Side-chain requirements of a nanobody interface with a RelE/ParE family toxin

The target was a bacterial toxin of the RelE/ParE family, part of a type II toxin-antitoxin system. The site comprised a helical face, a neighbouring helix and a short strand near the amino terminus. The binder was a nanobody of 113 residues, and residues are numbered sequentially along each chain, not by an antibody scheme. All structures and effects were computed, and none was measured by experiment.

Target sequence: MTISAKESVRKDLEDLFDKSEDRLRVWSAVVKAIEAGKYEHLKGNLRMFYRVRVGNYRAVFTRITGGVLVTRIADRKDVYKE

Starting nanobody: QVQLQESGGGLVQPGGSLRLSCAASGTTSSLFTMGWYRQAPGKERELVASIMIGFTPDYAESVEGRFTISRDNVKNTLYLQMNSLKPEDTAMYYCRDFNSDSWGQGTQVTVSS

Folding the sequences together gives this model.
């Protein structure tokens, strides 16, 4: 399984965390959850997406050929805002 | 549980090169986010290079262009190629796995004429 992310996800992490160490820790937890199948399939207009929960944060991904593409990470209250 | 062991440090002249290795053992199936830190005497430990699966590597400004982080997934080994070494690179270098929050014991790099 290949795990990839949109360029904007690096900016999402930078917006959430001032310290690189916190960005690395949260990203590791997101990837671990995806590898473990710990995610929920979203419904309706978002049915091509899945949600990962890591503490107060949420990551959103979609499936692609051979893996997944993470498209967003945000605080739980903000994850569905475009 | 992950155990990390660094190697490859040593004494080198300015302008020289070293390659550090960090061999991972134990439960290694989840080594997705790792980094190299260094700590010089009297200074705070600093992150100098990191690798996050899904992204290109990231570097501290002080080492960008001179250091290259890489990972061999078959051997579960993280590398730090250090080129154009300077006296200010002298430090104990530590490898860290962010998934298990594990650290190695460190390997000393000394750059001196």

In the starting model, the nanobody lay across the target's helical face from S20 to E35, and its CDR2 reached towards the target's A5, V9, R10 and L13. Each candidate was made from, and compared with, the best design up to that point, called the parent sequence.

The first candidate carried N99->Y in CDR3, where the asparagine rested against target K32 and hydrogen-bonded through its backbone to target S28. With this edit introduced, the predicted affinity held steady, and the parent sequence was retained. The tyrosine still lay against target K32, to which the backbone bond moved. Elsewhere, binder D58 gained a hydrogen bond to target S20 while binder I53 left target V31, changes that may have offset one another.

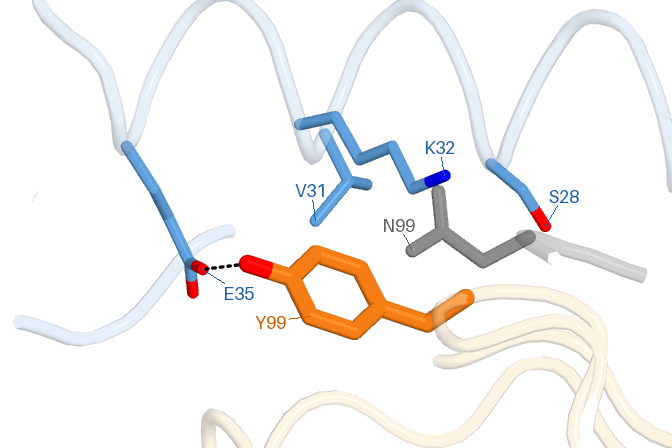
N99->Y near target S28, V31, K32 and E35, with the old side chain gray, the new one orange and target residues blue. Only one of the repeated predictions is pictured each time, with dashes for its possible hydrogen bonds; a bond that most other predictions lack is treated as absent in the text.

The edit M52->F replaced a CDR2 methionine that lay against target L24 and W27. The computed result was a loss in binding, and methionine stayed. The variant could not be placed reliably on the target, so its contacts were unknown. A rigid ring may fit poorly in a space that a flexible chain can follow.

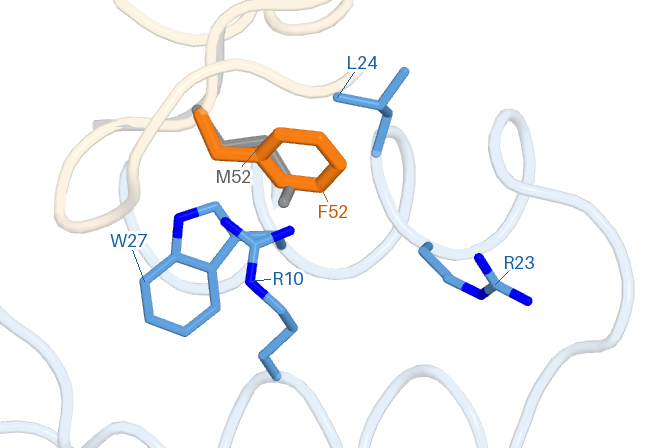
M52->F with target R10, R23, L24 and W27.

In CDR1, T33->V altered a residue in contact with target L24 and S28. This variant was predicted to bind much more tightly and became the parent sequence. Valine kept those contacts and also reached target W27. It resembles threonine in shape but has a methyl in place of the hydroxyl, so the gain plausibly came from removing a polar group from a largely hydrophobic patch.

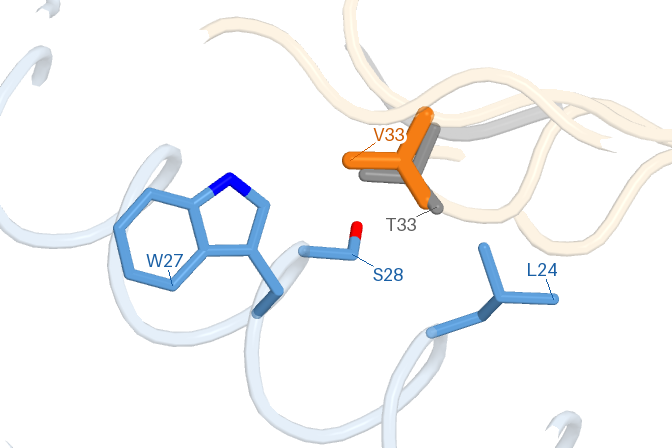
T33->V with target L24, W27 and S28.

The next candidate, F98->L, changed a CDR3 phenylalanine that rested on target L24. The prediction marked it as a much worse binder, and it was discarded. Leucine still met target L24, although binder I53 lost a contact with target I3. The broad, flat ring may have supplied a fit that a branched side chain could not reproduce.

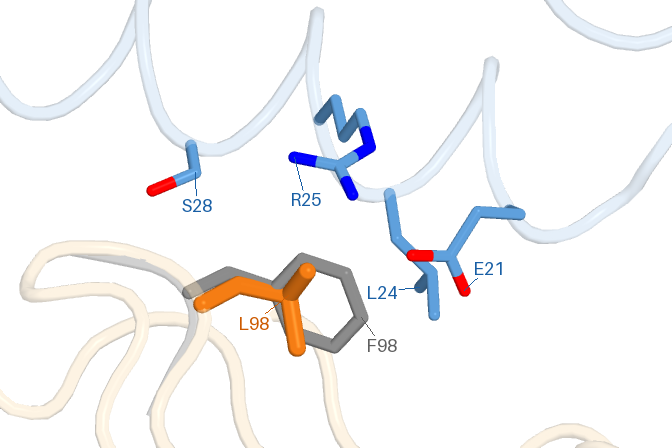
F98->L with target E21, L24, R25 and S28.

The edit I51->V shortened a CDR2 residue that only grazed target L24. The predicted affinity was essentially unchanged, and isoleucine was kept. Valine made the same marginal contact, suggesting that the missing carbon had done little at the interface.

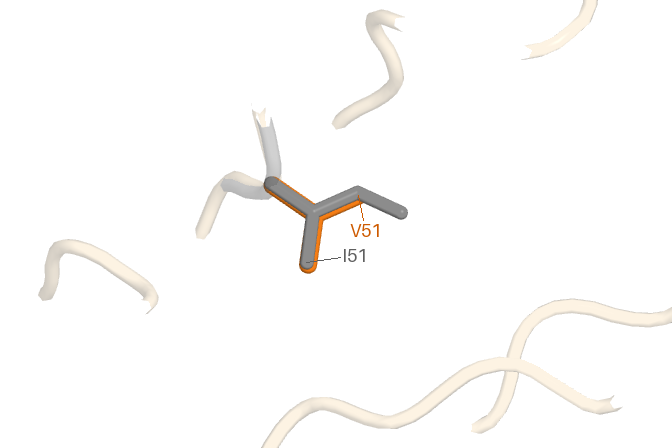
I51->V, with no target residue close enough to be drawn.

One candidate combined F55->R, T56->S and D58->A in CDR2. The phenylalanine had nestled among target A5, V9, R10, L13 and W27, the threonine had hydrogen-bonded to target R10, and the aspartate had brushed target R10 and S20. The predicted effect was a large loss, and all three edits were dropped. No dependable binding arrangement emerged. A positive charge in a mostly hydrophobic pocket beside target R10 was a plausible cause, but the edits could not be judged separately.

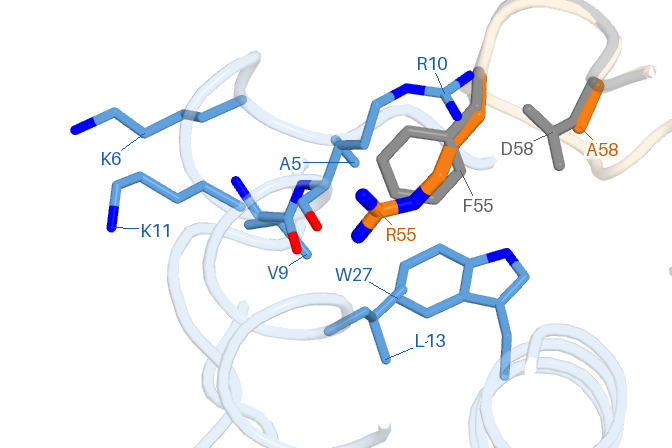
F55->R and D58->A, laid onto the earlier design's pose, with target A5, V9, R10, L13 and W27.

The edit S50->P replaced a CDR2 serine lying against target L24. The variant was expected to bind more loosely and was not adopted. Proline retained the contact, so the contacts did not explain the loss. Its constrained backbone and lack of an amide hydrogen may have disturbed the base of the loop.

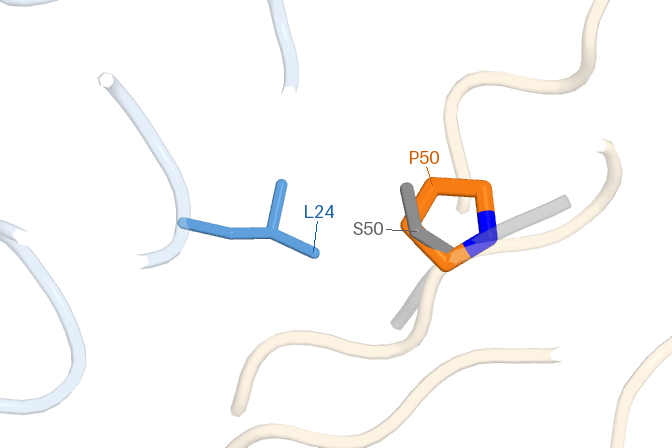
S50->P with target L24.

With T56->G, the nanobody gave up a threonine that hydrogen-bonded to target R10 through both backbone and side chain. The calculation indicated a worse binder, and threonine remained. Glycine preserved only the backbone bond. The hydroxyl therefore seemed to matter, although added loop flexibility could also have contributed.

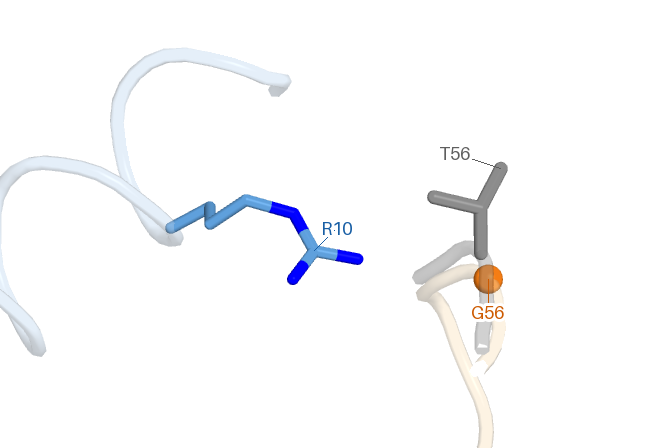
T56->G with target R10.

The edit F98->A removed the CDR3 ring that rested on target L24. The predicted affinity fell, and the parent sequence stood. Alanine still touched target L24, binder L47 gained contact with target S20, and binder R96 was no longer close to the like charge of target R25. Those adjustments might explain why alanine cost less than leucine had. Side-chain size alone did not account for the results at this position.

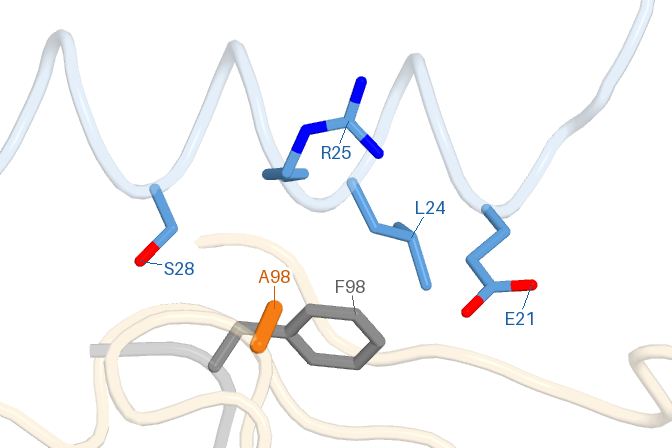
F98->A with target E21, L24, R25 and S28.

Another candidate joined I53->V, N99->A and D101->G. The CDR2 isoleucine had contacted target I3 and V31 and formed a backbone hydrogen bond to target W27. In CDR3, the asparagine's backbone had bonded to target S28, while the aspartate had no persistent partner on the target. The computed outcome was a gain, and all three edits entered the parent sequence. The new residues kept the same contacts, and binder F32 additionally reached target I3. Shedding polar groups that had no steady bond to the target may have helped, but no single edit could be credited.

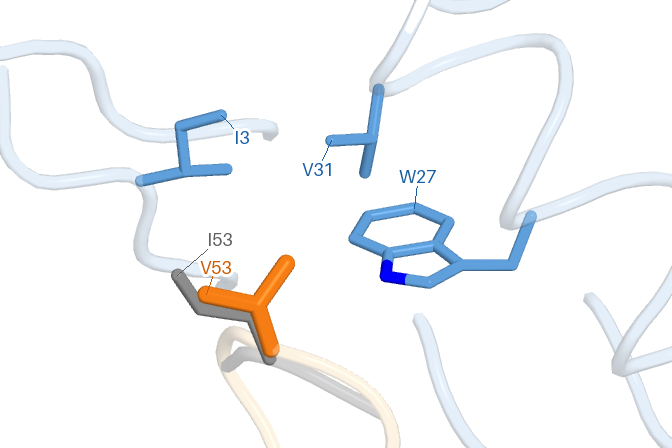
I53->V with target I3, W27 and V31.

The edits G54->K, T56->S and F98->L were then made together. The CDR2 glycine had skimmed target I3, S4 and A5, the threonine had bonded to target R10, and the phenylalanine now lay against target L24 and R25. The variant was predicted to bind far more loosely and was set aside. Its position on the target was uncertain. F98->L had already been costly alone, so the parts played by lysine and serine remained unresolved.

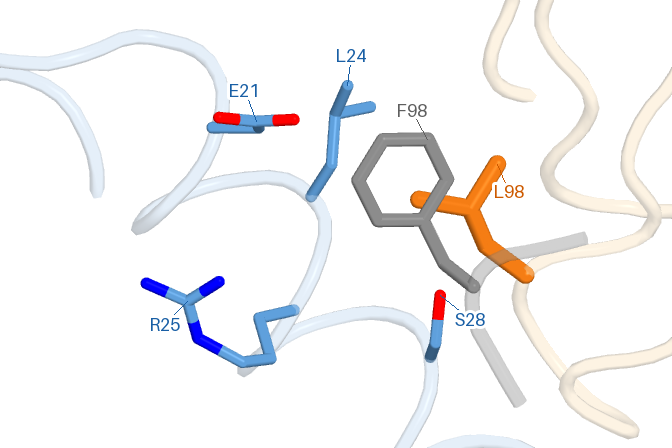
F98->L with target E21, L24, R25 and S28.

The single edit G54->S added a small side chain where the binder passed lightly over target I3, S4 and A5. The modelling pointed to a much worse binder, and glycine was retained. Serine hydrogen-bonded to the backbone of target I3 and touched target S4, but binder F32 and V53 both lost contact with target I3. The loop probably needed glycine's compactness or backbone freedom to sit properly against the strand, and a new hydrogen bond did not compensate.

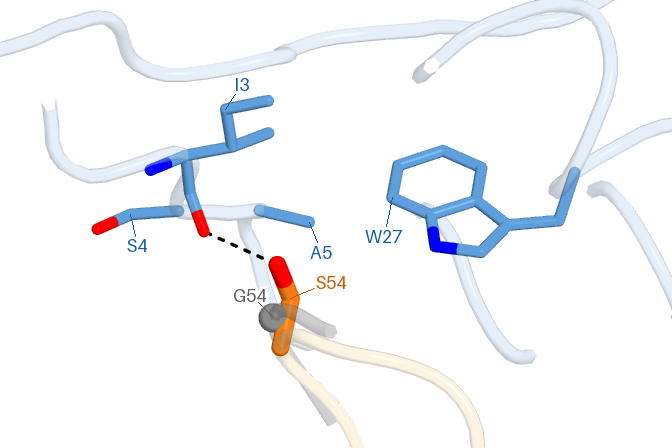
G54->S with target I3, S4, A5 and W27.

A further candidate carried F55->V, F98->G and A99->K. These replaced the ring among target A5, V9, R10, L13 and W27, the ring against target L24 and R25, and the alanine whose backbone bonded to target S28. The predicted affinity fell steeply, and none of the edits was kept. No reliable complex was obtained. The loss of both rings was a likely reason, though the lysine might also have been repelled by target R25 or K32.

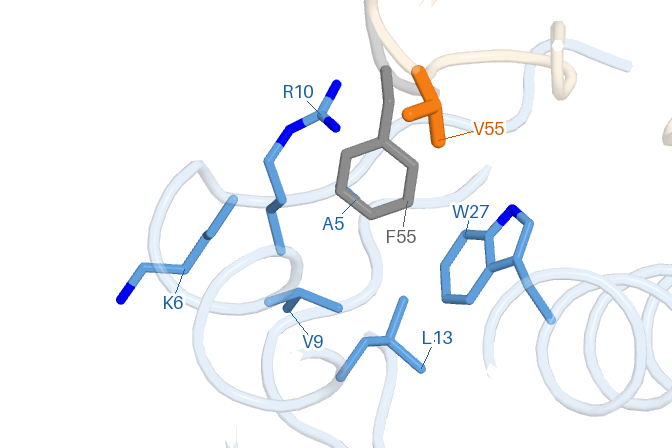
F55->V, laid onto the earlier design's pose, with target A5, V9, R10, L13 and W27.

The edit F98->R put a charged residue in place of the ring beside target L24 and R25. The prediction was a large loss in binding, so phenylalanine stayed. Arginine touched target L24, but the nanobody shifted. Binder V33 lost target W27 and S28, binder F32 moved from target I3 to S28, and binder G54 formed a backbone-to-backbone hydrogen bond with target A5. Repulsion from target R25 may have added to the cost of losing the ring.

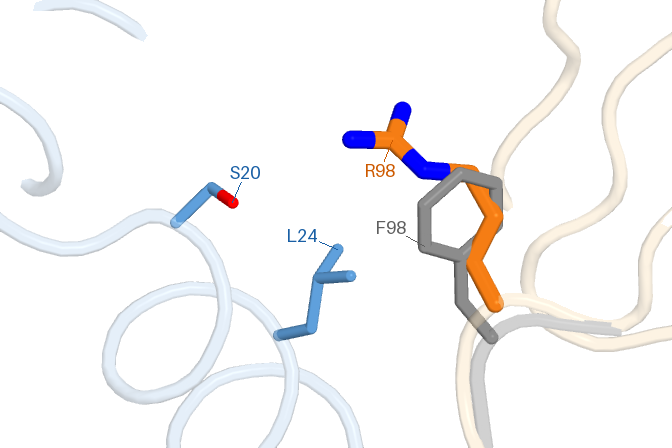
F98->R, with the old binder laid onto the new pose, beside target S20 and L24.

The edit V53->I reverted a valine that contacted target I3 and V31 and bonded through its backbone to target W27. The variant was expected to bind about as before, and valine was kept. Isoleucine made the same contacts. Either residue seemed suitable, which suggested that the earlier combined gain owed more to N99->A, D101->G or both.

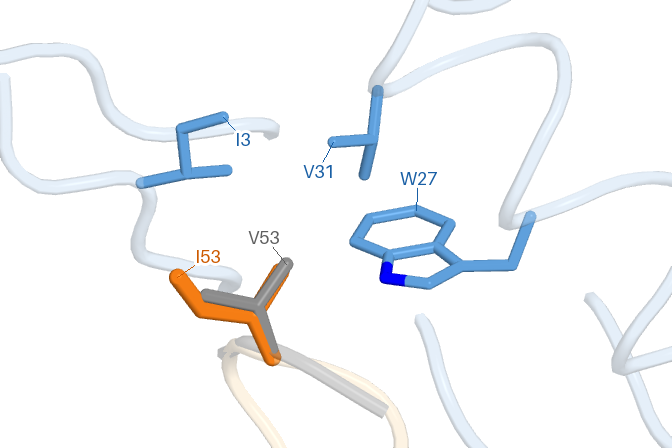
V53->I with target I3, W27 and V31.

In CDR1, S30->I replaced a serine in faint contact with target E35. The calculation indicated a neutral change, and the parent sequence was unaltered. Isoleucine found no lasting partner, and binder F32 lost its contact with target I3. The position probably lay too far towards the edge of the interface for a larger hydrophobic group to help.

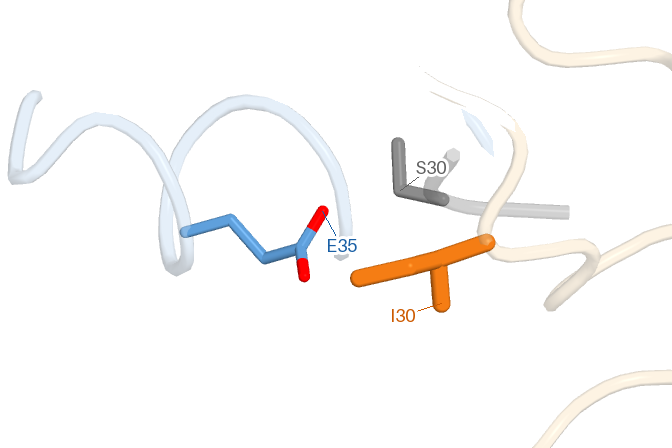
S30->I with target E35.

The edits I51->L, V53->T and G54->N were combined in CDR2. The isoleucine had grazed target L24, the valine had contacted target I3, V31 and W27, and the glycine had skimmed the target strand. The predicted affinity fell, and the candidate was not carried forward. Leucine remained marginal, threonine touched and hydrogen-bonded to target W27, and asparagine met target S4 and bonded to the backbone of target A5. However, binder F55 lost target L13, binder T56 lost its side-chain bond to target R10, and binder A99 lost its bond to target S28. The new polar contacts seemed to come at the expense of established ones, though no edit could be singled out.

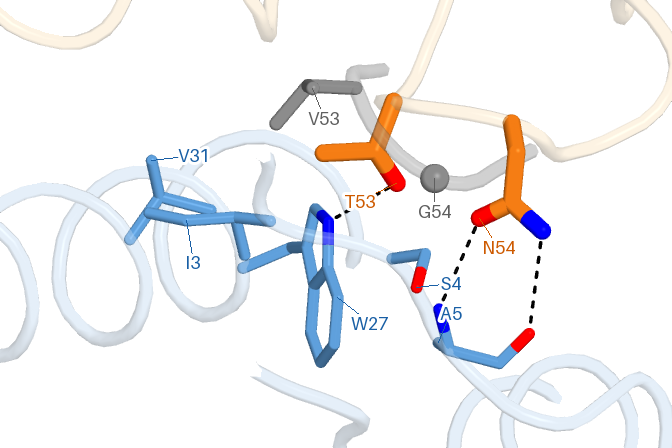
V53->T and G54->N with target I3, S4, A5, W27 and V31.

The edit F32->K replaced a CDR1 ring that lay against target I3, V31 and E35. The computed result was a gain in binding, and the variant became the parent sequence. Lysine gave up the contacts with target I3 and V31 but lay along target E35 and formed a salt bridge with it. Charge pairing apparently suited this acidic end of the site better than an aromatic ring did.

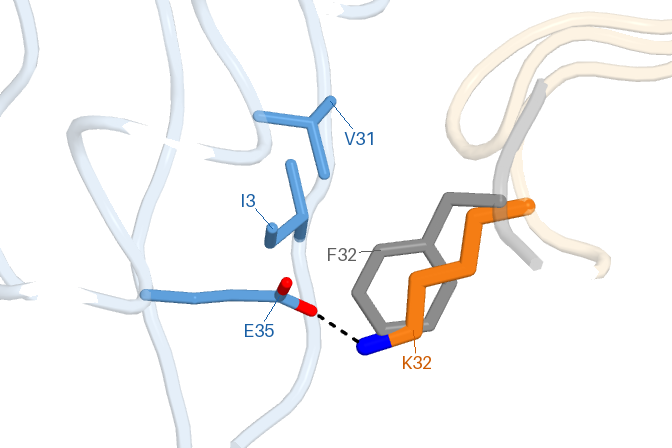
F32->K with target I3, V31 and E35.

This candidate was the best design overall, carrying F32->K, T33->V, I53->V, N99->A and D101->G. Its interface was modelled with confidence, and it was predicted to bind far better than the starting nanobody.

Final nanobody: QVQLQESGGGLVQPGGSLRLSCAASGTTSSLKVMGWYRQAPGKERELVASIMVGFTPDYAESVEGRFTISRDNVKNTLYLQMNSLKPEDTAMYYCRDFASGSWGQGTQVTVSS

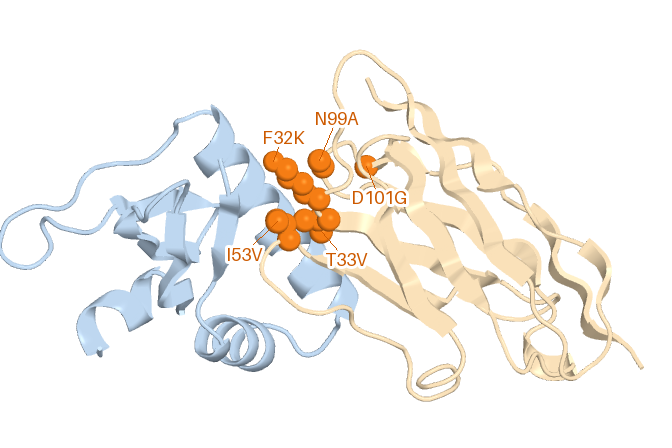
The whole final complex, with the target pale blue, the binder pale orange and side chains that differ from the start as orange spheres.

Taken together, the predictions favored a closely fitted hydrophobic centre over target L24 and W27, with valine at binder position 33, methionine at 52 and phenylalanine at 98, flanked by binder L47 and S50. Valine or isoleucine served at binder position 53, against target V31. Binder F55 filled the pocket formed by target A5, V9, R10, L13 and W27, although it was only ever replaced alongside other edits. Around this centre, the predictions favored specific polar partners, namely threonine at binder position 56 for target R10 and lysine at binder position 32 for target E35. In the final model, binder R96 also formed a salt bridge with target E21, despite lying near target R25, and binder A99 bonded through its backbone to target S28 and K32.

The predictions disfavored replacing glycine at binder position 54, placing proline at 50 or a ring at 52, removing the side chain at 56, and exchanging the ring at 98 for leucine, alanine or arginine. The single edits at binder positions 30 and 51 made little difference. New hydrogen bonds brought no predicted benefit when established contacts were lost along with them.